The target is large ribosomal subunit protein bL27.

Target sequence: MATKKSGGSSCNGRDSAGRRLGIKKNGKVIPGNIIVRQRGTKFHPGRNVGMGKDHTIFAKIEGWVKFRKSVNKKTFIDILPADNIQVSA

Starting nanobody, numbered sequentially along its chain: QLQLVESGGGLVQPGGSLRLSCEASGFTVSSYVMGWYRQAPGKQRELVAFITSGGIIDYADSVKGRFTISRDNAKNTVYLQMNSLRPEDTAIYYCAAAEDDDPDNKRYWGKGTPVTVSS

Folding the sequences together gives this model.
Amino acid sequence: MATKKSGGSSCNGRDSAGRRLGIKKNGKVIPGNIIVRQRGTKFHPGRNVGMGKDHTIFAKIEGWVKFRKSVNKKTFIDILPADNIQVSA
Amino acid sequence: QLQLVESGGGLVQPGGSLRLSCEASGFTVSSYVMGWYRQAPGKQRELVAFITSGGIIDYADSVKGRFTISRDNAKNTVYLQMNSLRPEDTAIYYCAAAEDDDPDNKRYWGKGTPVTVSS
């Protein structure tokens, strides 16, 4: 199976609303981006990642999303820091 | 078109306070991730604080306990209350806005408002 961190649009995951549940972002993110919308904790917040009261996973810094499995088979989401913030007009 | 206009910057003595404002047009601030960034001369632009559409707030470690981000949805404005200012807070401060789910990570920037903390 490919990494789940890149599968935000499973075969049916981006159907009707597209923004309700599931992985919303992989790859490059900026602070405050939503990475996952979920009802429970299928994904857990790791380094540089926060979780809201509704279990939404969001980025705390700019960088790249990394999915990581723990020894308990839980999937964590980390943000690998970007070296620079791009500031173009 | 989306526009962000910062104001409230100026010269202030160490230990002083300033409140920056970012007035938005063309979108509703409560529907976006709103953030404050700053750039000192010769340094890269860095995050100061953000507030998500859902109201989640976070701060850079260097400003925690001194700065407070807030928003006023009726005025479509985001604020940065800066207390206990130090010379190292001297920078141009920028307001930024991004959609929650934008696949392109598009970030809209204001023109910046300069803050100088000096005797």

All structures and outcomes are computed rather than measured, with each effect drawn from a comparison of predicted interfaces.

## Design 1

The starting nanobody is the first reference. Its CDR2 residue F50 lies against target P31, G32, F58 and K60, while N105 in CDR3 touches target I30 and hydrogen-bonds to K25 and the K28 backbone. What does F50→D/N105→Q do?

Result: The pair is disfavored by the calculation, and no reliable binding pose emerges. A charge on a largely nonpolar patch, or an overlong amide, could be responsible.

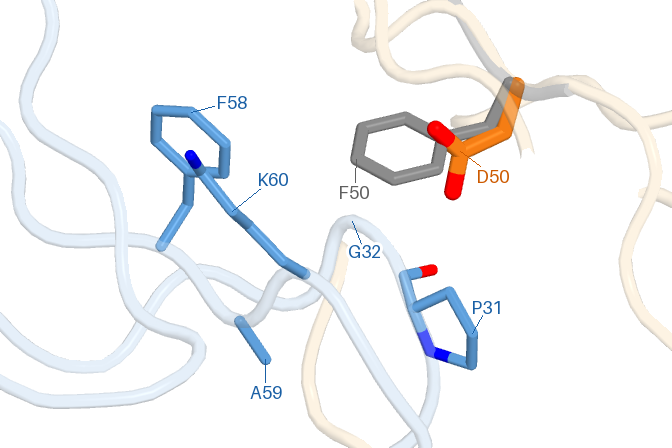
F50→D on the reference pose, with the old side chain gray, the new one orange, and target residues including P31, G32 and F58 blue. Only one of the repeated predictions is pictured each time, with dashes for its possible hydrogen bonds; the text follows the consensus of the predictions, so the two can differ.

## Design 2

Binder V33 in CDR1 touches target G32, which also contacts binder F50. How does V33→Y/F50→S fare?

Result: It is predicted to be damaging. The model cannot place the binder with confidence, suggesting that a ring at position 33 does not replace the one removed from 50.

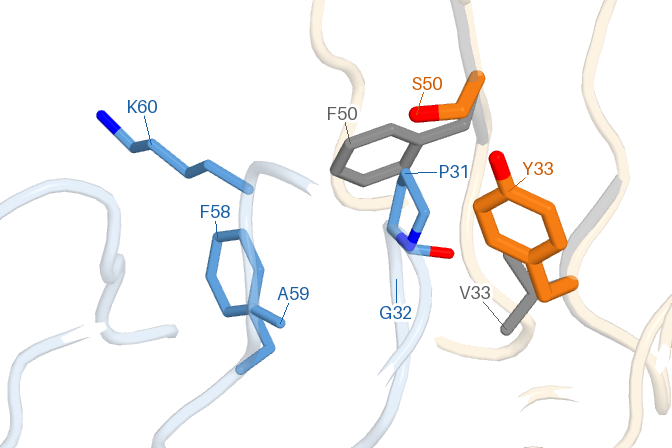
V33→Y/F50→S on the reference pose, near target P31, G32 and F58.

## Design 3

In CDR2, binder F50 and I56 both rest on target F58. What follows from F50→W/I56→R?

Result: The calculation disfavors it and leaves the pose uncertain. Tryptophan may be too bulky, or arginine may suit the target's aromatic ring poorly.

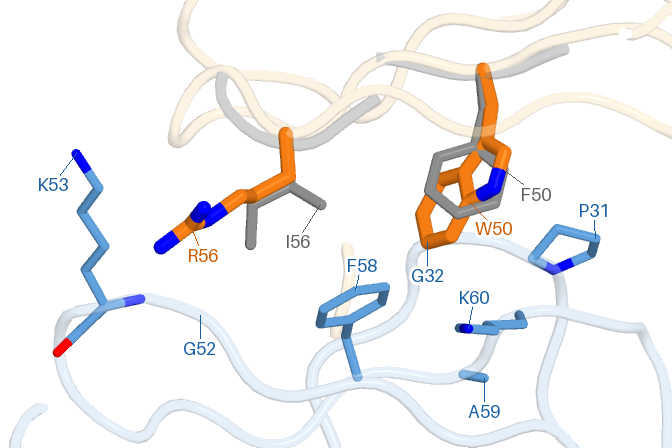
F50→W/I56→R on the reference pose, near target P31, G52 and F58.

## Design 4

Binder R107 in CDR3 leans on target I30 and forms a salt bridge with E62, while binder F50 covers the patch around target P31. What is the effect of F50→I/R107→A?

Result: This design is disfavored, with no dependable pose. It gives up both a flat packing surface and a charge pair, and either loss could matter.

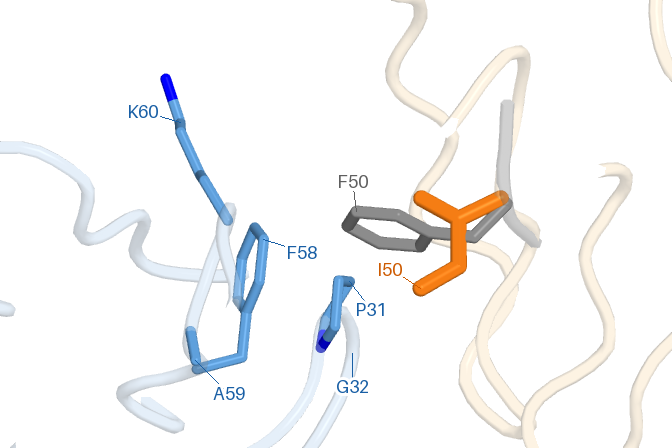
F50→I on the reference pose, near target P31, G32 and F58.

## Design 5

What happens with F50→Q alone, which puts an amide in place of the ring touching target P31, G32, F58 and K60?

Result: The mutation is predicted to be damaging, and the binder's placement is unresolved. This isolates position 50, where a flexible polar chain probably cannot match phenylalanine's nonpolar packing.

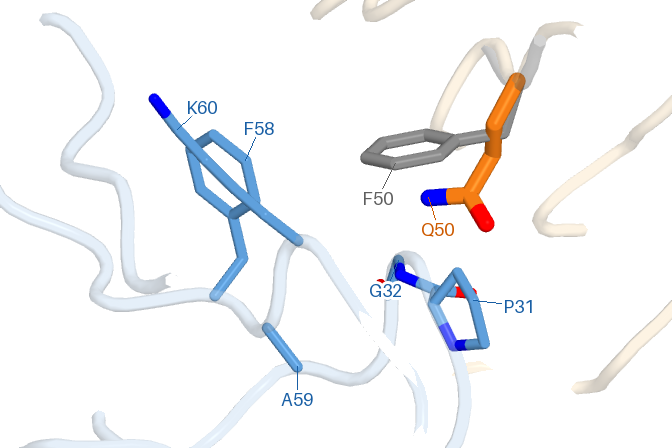
F50→Q on the reference pose, near target P31, F58 and K60.

## Design 6

In CDR3, binder A98 only grazes target I30, and binder K106 has no consistent partner. How does A98→S/K106→Y compare with the reference?

Result: It is disfavored by the calculation and yields no trustworthy pose. The sparse original contacts do not explain why.

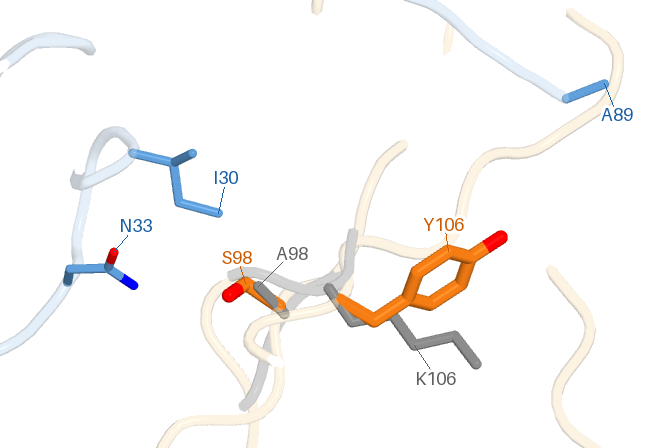
A98→S/K106→Y on the reference pose, with target I30, N33 and A89.

## Design 7

Binder S31 in CDR1 makes no lasting target contact, and D58 in CDR2 just brushes target K60. What does S31→E/D58→H do?

Result: The pair is strongly favored and becomes the reference. Binder H58 settles against target K60, while binder E31 remains without a steady partner. Elsewhere, binder I56 gains contact with target G52, and the backbones of binder E99 and D100 hydrogen-bond to target N33. Histidine may offer the lysine more packing surface than aspartate does, but neither mutation is tested alone.

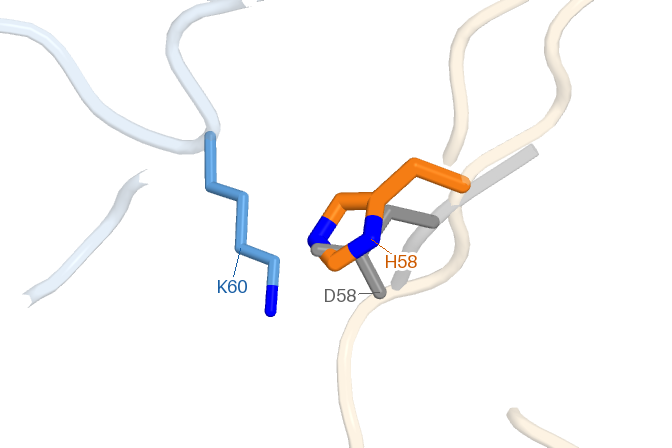
D58→H beside target K60.

## Design 8

Binder D100 in CDR3 hydrogen-bonds through its backbone to target N33 and I34, rests against I34, and forms a salt bridge with R37. What is expected of D100→W?

Result: It is predicted to be severely damaging, leaving no reliable pose. Tryptophan cannot keep the salt bridge, and its bulk may pull the loop away from its backbone partners.

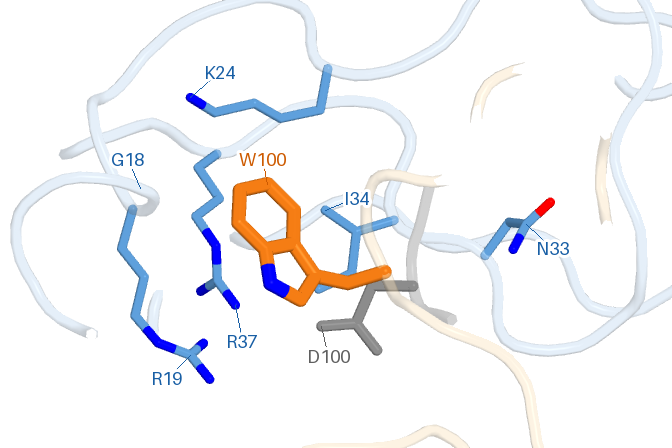
D100→W with target N33, I34 and R37.

## Design 9

Binder P103 in CDR3 makes only glancing contact with target K25. How does P103→D fare?

Result: The calculation strongly disfavors it. Binder D103 still hardly reaches target K25, and binder D101 loses contact with that lysine, although binder H58 gains contact with target F58. Proline's rigidity may help hold the loop in shape.

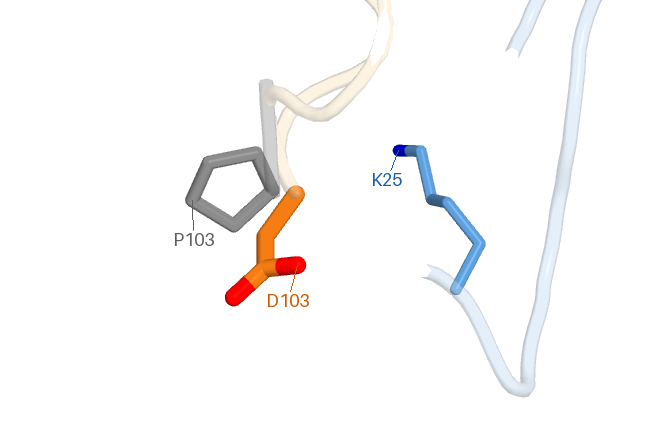
P103→D near target K25.

## Design 10

Binder I56 contacts target G52, T56 and F58. Binder N105 hydrogen-bonds to target K25 and K28 and touches I30. What comes of I56→P/N105→L?

Result: A large penalty is predicted. Binder P56 retains only target F58, which binder T52 now also touches. Binder L105 meets target K25, K28 and V29 without hydrogen bonds, and binder D101 loses target K25. Both the missing bonds and the reduced packing at 56 could be damaging.

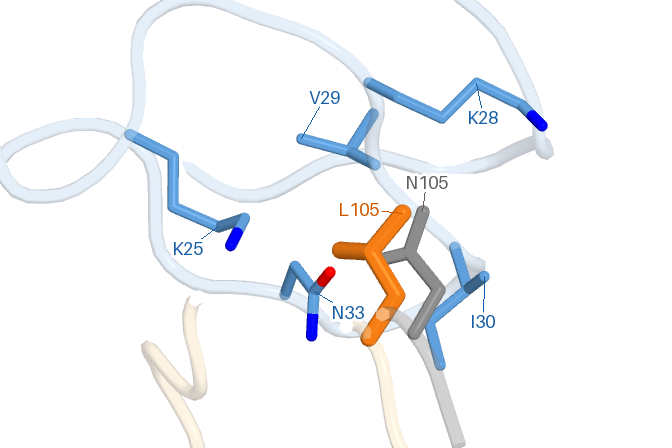
N105→L among target K25, K28, V29 and I30.

## Design 11

Binder I56 spans target G52, T56 and F58, and binder H58 lies along target K60. What does I56→F/H58→E change?

Result: The pair is predicted to be tolerated, about level with the reference, which is retained. Binder F56 touches only target F58, while binder E58 keeps the packing on target K60 and adds a salt bridge. A gain at one site may offset a loss at the other.

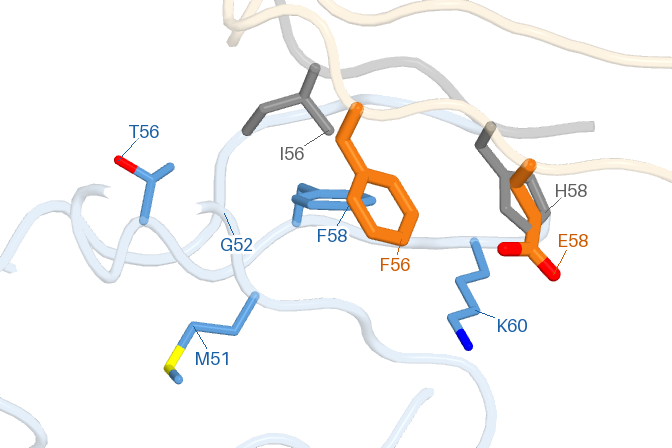
I56→F/H58→E with target G52, T56, F58 and K60.

## Design 12

Binder V33 sits against target G32. What is the effect of V33→I, which adds one carbon?

Result: The mutation is predicted to be advantageous and joins the reference. Binder I33 keeps the contact with target G32, and binder T52 gains one. Binder D100 now bonds to the target I34 backbone through its side chain instead of its backbone. Binder I56 loses target G52, and binder E99 loses its bond to target N33. The larger side chain plausibly fills more of the space beside the glycine.

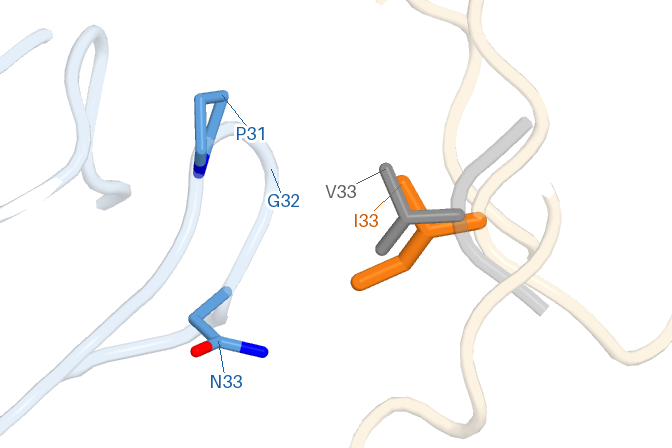
V33→I beside target P31, G32 and N33.

## Design 13

Binder D100 hydrogen-bonds to target N33 and I34, while binder R107 engages target I30 and E62. How does D100→L/R107→K compare?

Result: It is heavily disfavored, and the pose becomes uncertain. Leucine cannot make aspartate's side-chain hydrogen bond, and lysine keeps the charge but not the shape of arginine. Either may contribute.

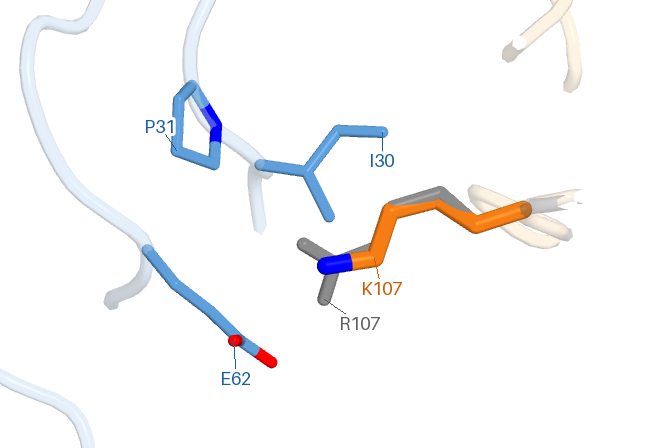
R107→K on the reference pose, near target I30, P31 and E62.

## Design 14

The amide of binder N105 bonds to target K25 and the K28 backbone, next to I30. What does N105→M do by itself?

Result: It is predicted to be highly damaging. Methionine touches target V29 and I30 but makes neither bond, and binder D100 loses its bond to target I34. Since leucine also drops the amide's bonds, this site appears to need polar pairing as well as packing.

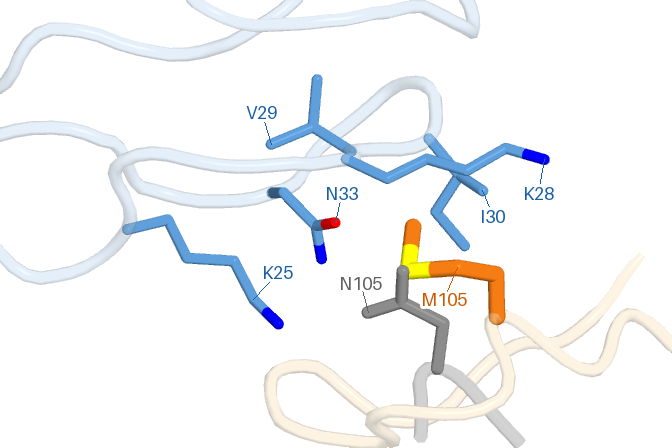
N105→M among target K25, K28, V29 and I30.

## Design 15

Binder F50 covers target P31, G32 and F58, and binder H58 meets target K60. What follows from F50→I/H58→D?

Result: The calculation disfavors the pair. Binder I50 reaches only target P31, while binder D58 touches target F58 and K60. Binder T52 and I56 gain target I34 and G52, respectively. These additions apparently fail to make up for the lost rings, whose separate contributions are unknown.

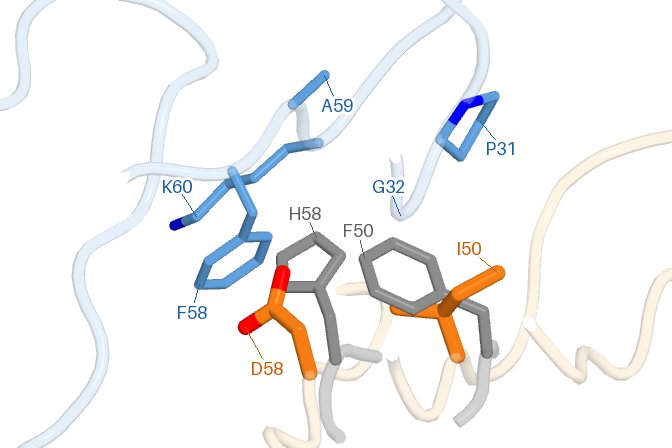
F50→I/H58→D with target P31, G32, F58 and K60.

## Design 16

Binder I33 rests on target G32, and E99 in CDR3 only skims target N33. How does I33→L/E99→R fare?

Result: Favored by the calculation, this design becomes the reference. Binder L33 reaches target I30 as well as G32, binder R99 has no stable partner, and binder D100 loses its hydrogen bonds to target N33 and I34. Leucine's wider nonpolar contact may help, though the charge reversal at 99 could also contribute.

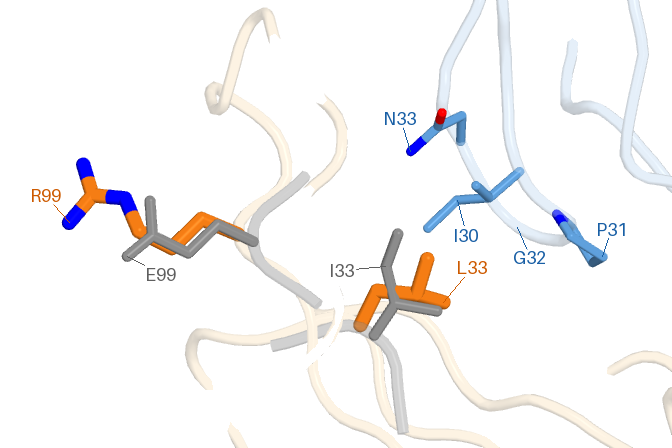
I33→L/E99→R with target I30, G32 and N33.

## Design 17

Binder L33 and F50 together cover target I30, P31, G32 and F58. What is expected of L33→D/F50→L?

Result: The combination is predicted to be very damaging, with no dependable pose. Likely causes are a carboxylate facing nonpolar surface and the absence of the flat ring.

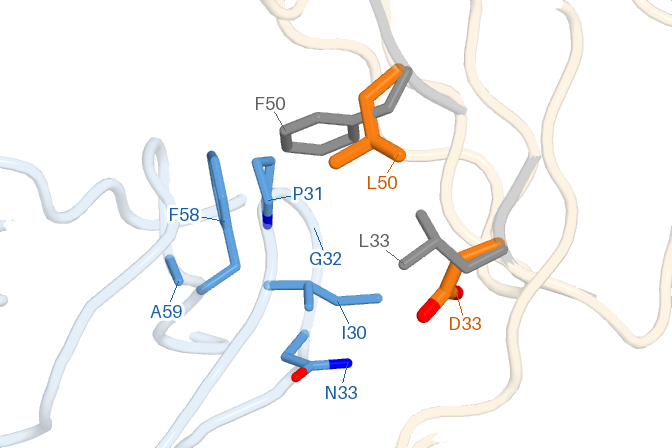
L33→D/F50→L on the reference pose, near target I30, P31, G32 and F58.

## Design 18

At that same target patch, L33→I/F50→Y restores isoleucine and adds a hydroxyl to the ring. What happens?

Result: The calculation strongly disfavors it and cannot place the binder reliably. Isoleucine is compatible with a defined pose in design 12, so suspicion falls on the hydroxyl, although it is not tested alone.

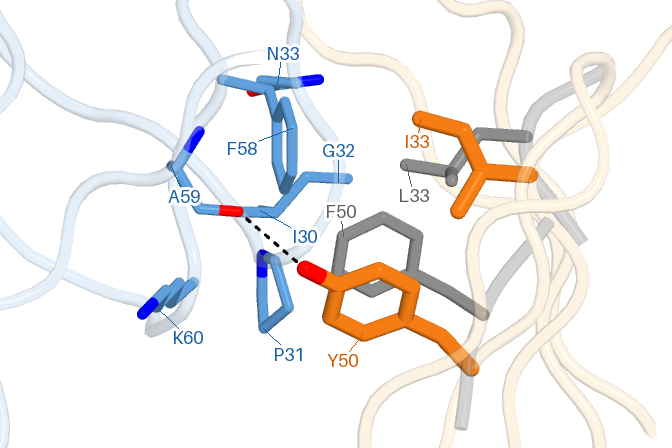
L33→I/F50→Y with target I30, P31, G32 and F58.

## Design 19

Binder D102 in CDR3 hydrogen-bonds through its backbone to target K25. What does the longer acid in D102→E do?

Result: It is disfavored, even though the backbone bond persists. The contacts offer no explanation.

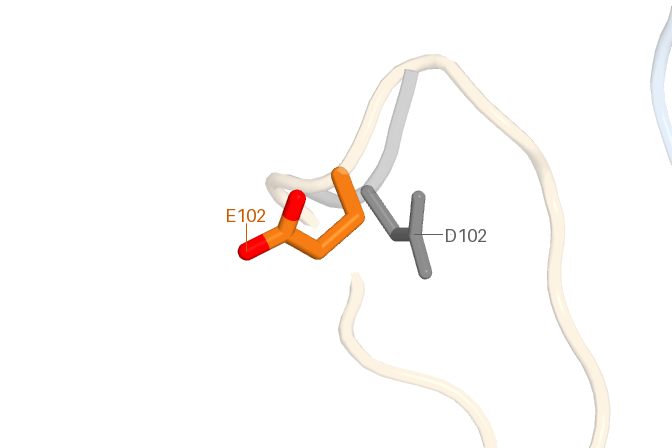
Close-up of D102→E on the binder.

## What this target wants

The best overall is design 16, which carries S31→E/V33→L/D58→H/E99→R. It is strongly favored over the start and has a confidently predicted interface.

Final sequence: QLQLVESGGGLVQPGGSLRLSCEASGFTVSEYLMGWYRQAPGKQRELVAFITSGGIIHYADSVKGRFTISRDNAKNTVYLQMNSLRPEDTAIYYCAAARDDDPDNKRYWGKGTPVTVSS

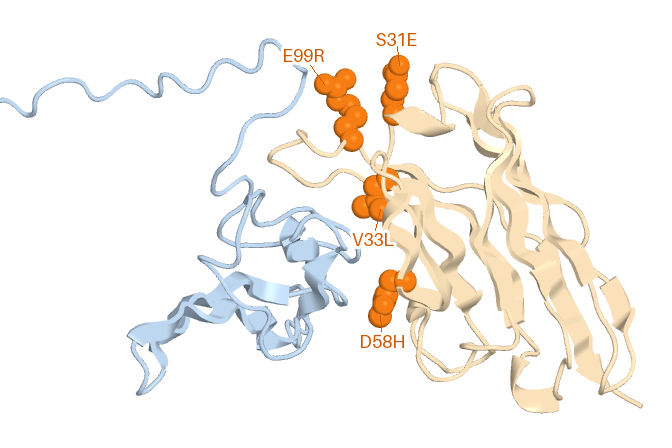
The final complex, with the target pale blue, the binder pale orange and side chains that differ from the start as orange spheres.

The predictions favor nonpolar cover over target I30, P31, G32 and F58. On the binder, that means phenylalanine at 50 and an aliphatic residue larger than valine at 33, supported by T52, I56 and framework Y37 and L47. Every design that replaces F50 is disfavored, though only glutamine is tested alone. Facing target K60, histidine or glutamate at binder 58 appears preferable to aspartate, judging from paired mutations.

In CDR3, the predictions favor keeping the polar contacts: binder N105 with target K25 and K28, the binder D102 backbone with target K25, and binder R107 with target E62. They also favor retaining binder D100 and P103, perhaps for loop shape. They argue against polar or charged residues at 33 and 50, hydrophobic replacements at 100 and 105, and a longer acid at 102.